Client: My target is a YcfA family protein from Cyanophyceae: MTKKEKLEKKAKERPQNLTFEEFETLLRQSGWILSRQKGSHRLWCSPNRQLLPIQPRKDGKAKLYQVQQFLNYQEEEKQCL

The starting minibinder is: SEEEMIREIVEDIADVVKDGDPDWKEMKEIRLKAYRLTPKQRKRVDKLAAKAIKEVLKELKKKKKKKKNQ

Computed backbone of the complex, before any changes:
């Protein structure tokens, strides 16, 4: 299982355990590009030009709704292929 | 839940303003698009966010070192 596949499985099954670093790694390995960074806020751009602003929780974990937004965009982009 | 989503959105927007981002209005709109809100949800978020932004701006003018969102 690739690192991308491990992280994607974690994001789908145990998103509360996904760190912000792991979330950004998953974004990069999914073809997303960091478009802009201001302080702790990072704007990521998908291959299909969807925009997703993210920031960490104070405990360093990814925010659940932002992980879900990523998964929703990924699912939509799969249907286009 | 819907209430948790709305609270998270409002908090996220307030945090952008708190960071002093000059483009916070644009960043707010980008965030709101990702949530795919109904018109009713958008109206409620706009109302709550306006109130939260006003409080953030007031706190920034009053005290530089105080943090309330931990």
């Amino acid at each position: 299982m690739t690192k991308k596949e491990k992280l994607e499985k974690k994001a789908k099954e145990r998103p509360q355990n996904l760190t912000f670093e792991e979330f950004e790694t998953l974004l990069r390995q999914s073809g997303w590009i960091l478009s802009r960074q201001k302080g702790s806020h990072r704007l990521w751009c998908s291959p299909n030009r969807q925009l997703l602003p993210i920031q960490p929780r104070k405990d360093g974990k990814a925010k659940l709704y932002q992980v879900q937004q990523f998964l929703n965009y990924q699912e939509e982009e799969k249907q286009c292929l | 839940s819907e209430e948790e989503m709305i609270r998270e959105i409002v908090e996220d927007i307030a945090d952008v303003v708190k960071d002093g981002d000059p483009d916070w209005k644009e960043m707010k709109e980008i965030r709101l698009k990702a949530y795919r809100l109904t018109p009713k949800q958008r109206k409620r978020v706009d109302k709550l966010a306006a109130k939260a932004i006003k409080e953030v701006l007031k706190e920034l003018k009053k005290k530089k070192k105080k943090k309330k969102n931990q």

How does it sit?

Consultant: All structures and outcomes here are computed, not measured. The binder's first helix runs past the target's Y65, Q55 and H41, and the following loop meets target R36. Its second helix covers the target's L43, L51 and P53 and reaches Q69.

Client: Binder R31 hydrogen-bonds to target H41 and Q55 and rests on P53. Would R31Y bind better or worse?

Consultant: Far better, by prediction, so it becomes the reference, our best design so far. Y31 keeps the P53 and Q55 contacts, while binder D12 and D19 gain hydrogen bonds. A rigid ring probably suits proline better than flexible arginine does.

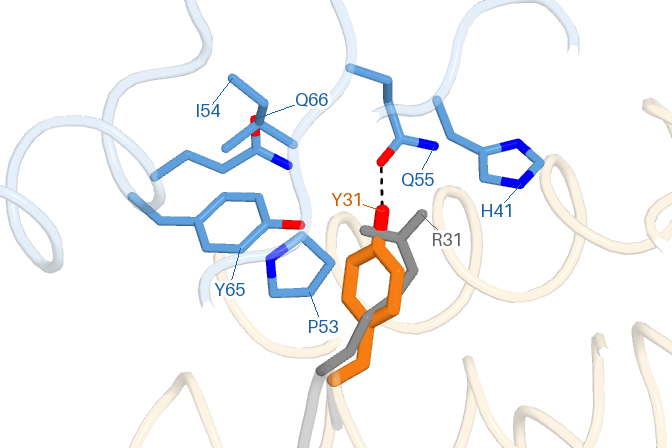
R31Y near target H41, P53 and Q55, with the old side chain gray, the new orange and target residues blue. In every panel, a dashed line is a polar contact in that particular model; the text counts only contacts that most of the models share.

Client: D23 forms a salt bridge with target R36. How would D23G fare?

Consultant: Likely on par with the reference, which stays. Glycine hardly reaches the arginine, so that bridge seems dispensable.

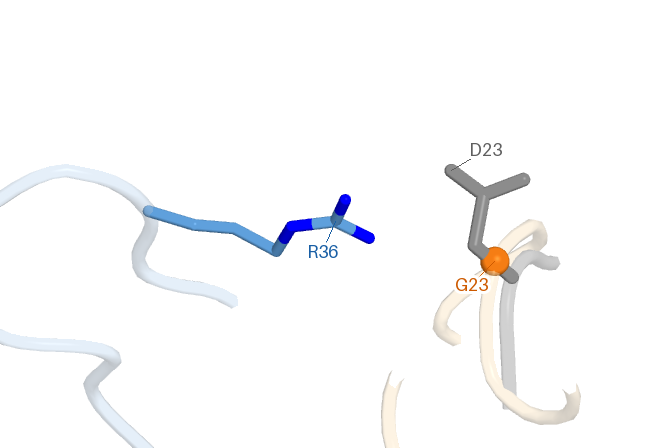
D23G beside target R36.

Client: What is the net effect of D19N, D21Y and D23A? D19 hydrogen-bonds to target S40 and H41, D21 contacts R36, K38 and H41, and D23 pairs with R36.

Consultant: A predicted loss in binding. N19 keeps H41 but loses S40, and both salt bridges disappear. Stripping acids from this basic patch is a plausible cause.

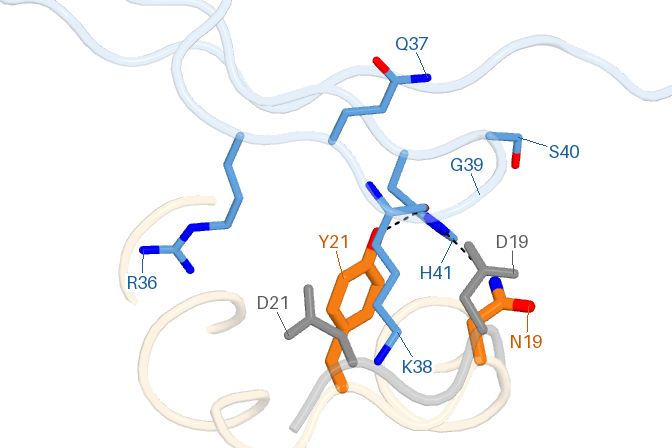
D21Y and D19N near target R36, K38, S40 and H41.

Client: Would D12E, D19A and A34F bind better or worse? D12 bonds to target Q55, K63, Y65 and Q66, D19 to S40 and H41, and A34 meets P53 and Y73.

Consultant: Far worse, the prediction says, with no reliable placement of the binder. Alanine lacks aspartate's bonding group and the larger residues may crowd the interface, but their effects are inseparable.

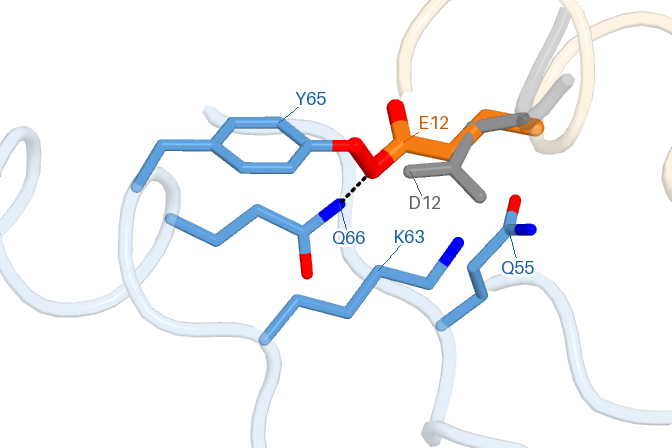
D12E near target Q55, K63, Y65 and Q66.

Client: How would M5F, D19S and Y35W fare? M5 touches target Y65, D19 holds S40 and H41, and Y35 nestles among L52, P53, Y65, Q66 and Q69.

Consultant: Likely far worse than the reference. Both new rings keep their neighbors, but W35 loses tyrosine's hydrogen bond to the P53 backbone, and S19 only grazes H41. Either loss could matter.

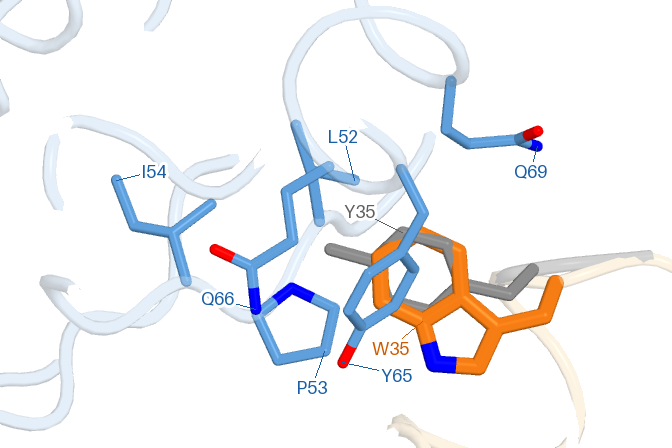
Y35W among target L52, P53, Y65, Q66 and Q69.

Client: And the net effect of E8V, M27E and I30P? E8 lies against target Y65, M27 against R36 and L43, and I30 against L43, L51 and P53.

Consultant: A large predicted loss, with no dependable bound structure. Proline may disrupt the helix, and glutamate probably suits a leucine neighbor poorly.

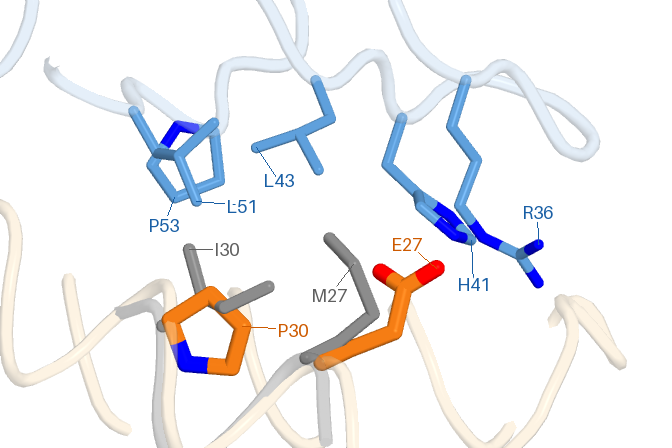
M27E and I30P overlaid on the reference pose, near target L43, L51 and P53.

Client: Would D21E, D23N and Y31W do better or worse? The aspartates pair with target R36, D21 also meets K38 and H41, and Y31 contacts P53 and Q55.

Consultant: Worse, as modelled. E21 keeps its bridge but stops packing against K38 and H41, N23 loses its bridge, and W31 adds a hydrogen bond to Y65. Fit may matter beyond charge alone.

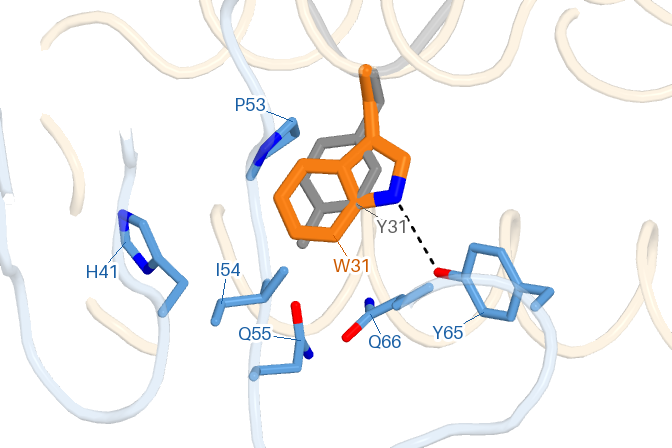
Y31W near target P53, Q55 and Y65.

Client: How would D12L, D19G and P22V fare? D12 bonds around target Q55 and K63, D19 to S40 and H41, and P22 has no stable contact.

Consultant: Likely far worse, and the binder shifts. L12 lies against H41, P53 and Q55, while G19 and V22 make no lasting contact. Nonpolar contact apparently cannot replace the aspartates' bonds.

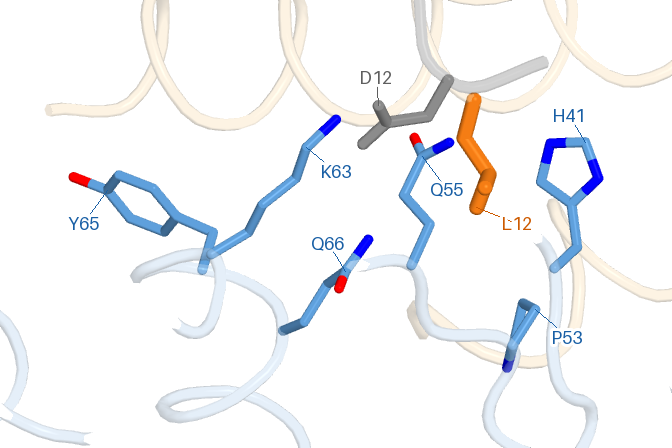
D12L near target H41, P53, Q55 and K63.

Client: What do E8L, I30W and Y35F do overall? E8 touches target Y65, I30 covers L43, L51 and P53, and Y35 bonds to the P53 backbone.

Consultant: A large loss is predicted. L8 keeps Y65, but W30 loses P53, and F35 packs like tyrosine without the hydrogen bond. Excess bulk or the missing hydroxyl could be responsible.

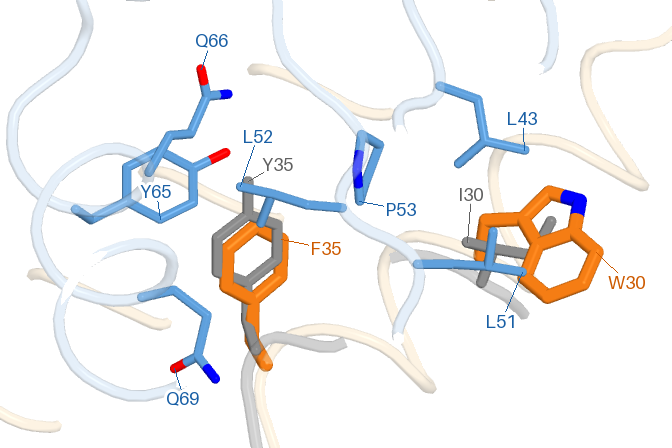
Y35F and I30W near target L43, L51, P53 and Y65.

Client: E26 has no regular partner on the target. Is E26M better or worse?

Consultant: Neither; the prediction is about the same, and the reference stands. M26 reaches target R36, evidently to little effect.

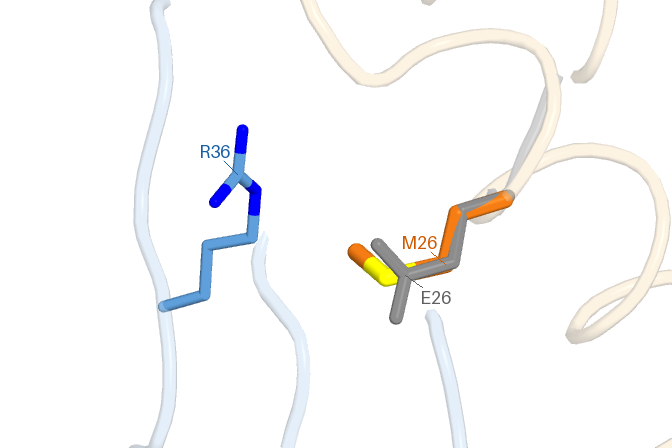
E26M beside target R36.

Client: How would E8P, D23L and I30A fare? E8 meets target Y65, D23 pairs with R36, and I30 covers L43, L51 and P53.

Consultant: Likely worse than the reference. P8 and L23 still touch their partners, but A30 loses both leucines. That thinner hydrophobic cover, or proline straining the first helix, may explain it.

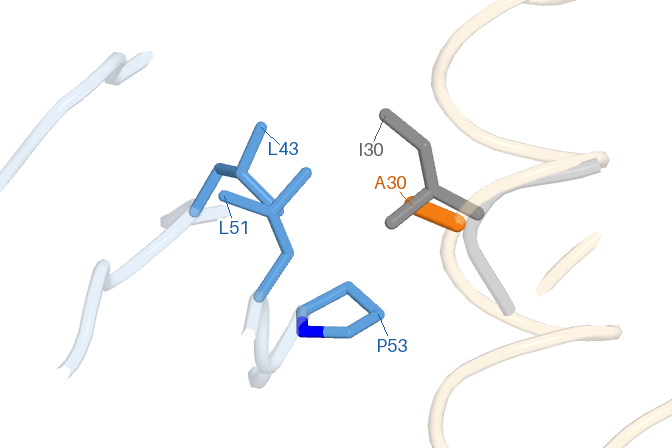
I30A near target L43, L51 and P53.

Client: K62, in the binder's third helix, makes no steady target contact. What does K62A do?

Consultant: No net effect is predicted, so the reference stays. Alanine makes none either, as befits a position outside the interface.

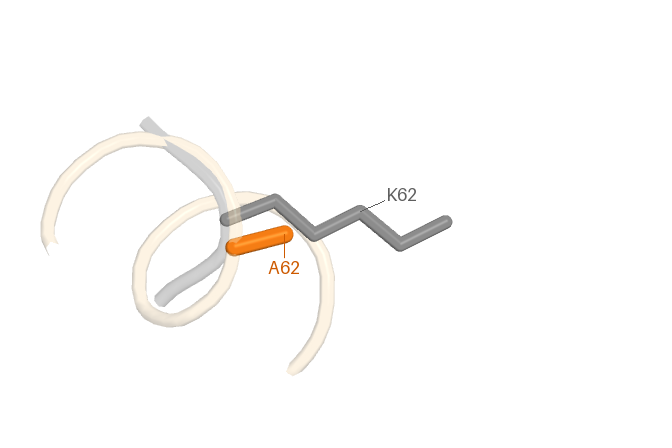
K62A, with no target residue near enough to draw.

Client: Would D12S, D19E and R36K be better or worse? D12 bonds to target Q55, K63, Y65 and Q66, and D19 to S40 and H41. The binder's own R36 meets target Y73 and E76.

Consultant: Far worse, by prediction. S12 bonds only to K63, E19 only to S40, and K36 loses the E76 salt bridge. Even similar side chains may lack the geometry these sites need.

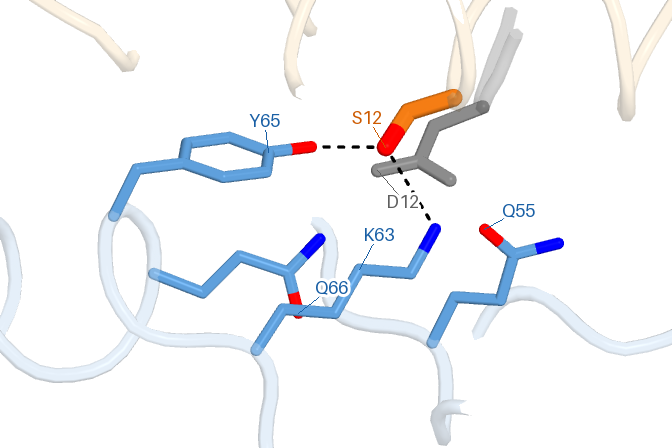
D12S near target Q55, K63, Y65 and Q66.

Client: How would D23R fare, given D23's bridge to target R36?

Consultant: Likely on par, leaving the reference unchanged. R23 lies against that arginine despite their like charges, which suggests a tolerant position.

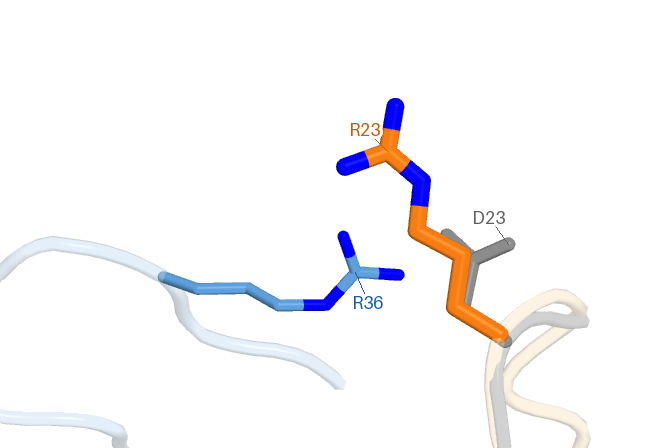
D23R beside target R36.

Client: What is the net effect of M5F, D15N and E26M? M5 rests on target Y65, D15 just brushes Q55, and E26 has no steady partner.

Consultant: A predicted gain, and all three enter the new reference. F5 stays on Y65, M26 skims target R36, and N15 hydrogen-bonds to S40 and Q55. An amide both donates and accepts hydrogen bonds, which may suit this spot, though its share isn't isolated.

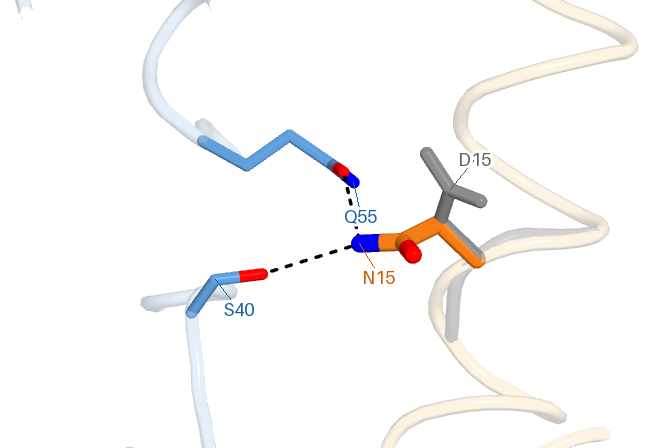
D15N near target S40 and Q55.

Client: M26 only skims target R36. Is the reversal, M26E, better or worse?

Consultant: Neither, as modelled, so M26 stays. E26 forms a salt bridge with that arginine, while D23 stops packing against it. The previous gain therefore probably comes from F5, N15 or both.

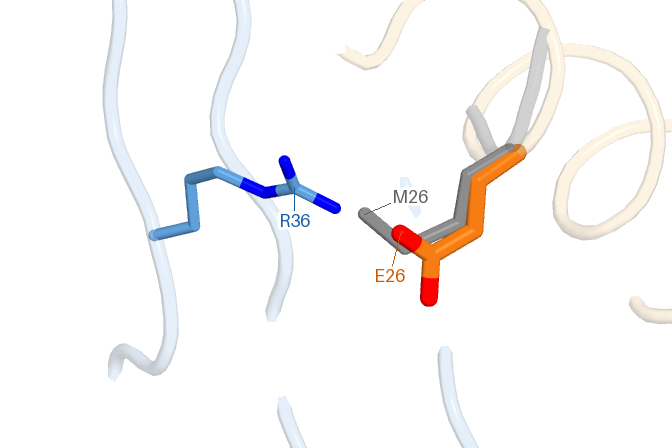
M26E beside target R36.

Client: D21 bridges to target R36 and contacts K38 and H41. How would D21Q fare?

Consultant: Likely far worse than the reference. Q21 hydrogen-bonds to H41 and the K38 backbone but loses the bridge, and binder D12 and N15 lose hydrogen bonds too. A short, charged side chain here seems to steady the wider interface.

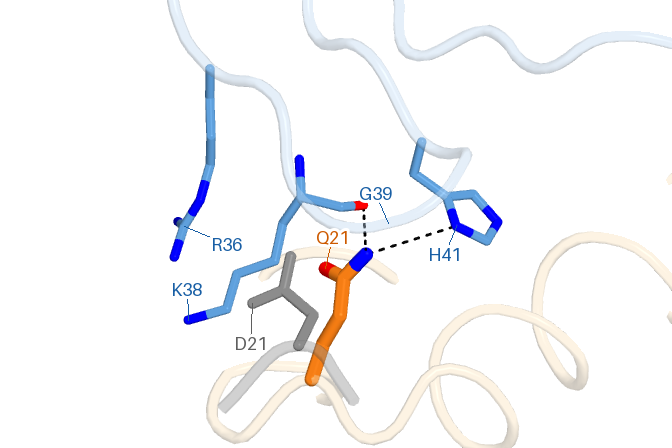
D21Q near target R36, K38 and H41.

Client: Which design comes out best?

Consultant: The one carrying M5F, D15N, E26M and R31Y, predicted to bind far better than the start, with a confidently modelled interface: SEEEFIREIVEDIANVVKDGDPDWKMMKEIYLKAYRLTPKQRKRVDKLAAKAIKEVLKELKKKKKKKKNQ

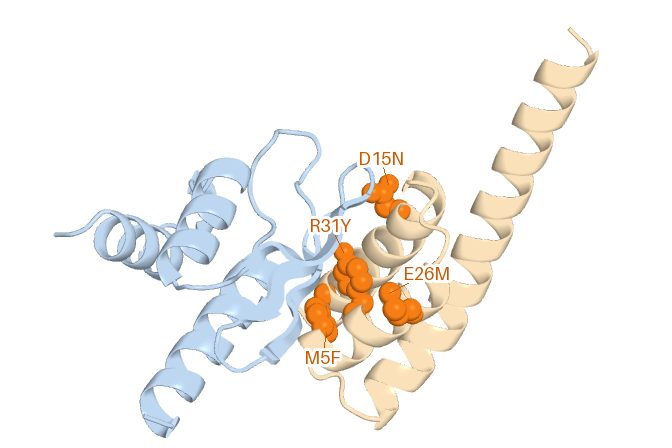
The final complex, target pale blue and binder pale orange, with side chains changed from the start as orange spheres.

Client: So what does this target want?

Consultant: The predictions favor tyrosine at binder position 31, against target P53 and Q55, and aspartate at 21, by target R36, K38 and H41. Single mutations support both.

The other preferences rest on combined mutations. They favor aspartate at 12 for the target's Q55, K63, Y65 and Q66, and at 19 for S40 and H41. Isoleucine at 30 covers the hydrophobic patch around L43, and tyrosine at 35 offers the P53 backbone a hydrogen bond. F5 on target Y65 and N15 between S40 and Q55 are worth keeping together.

Binder positions 23, 26 and 62 look tolerant. The predictions argue against neutralizing D21 and, less directly, against replacing D12, D19 or Y35, resizing I30, or putting proline into the interface helices.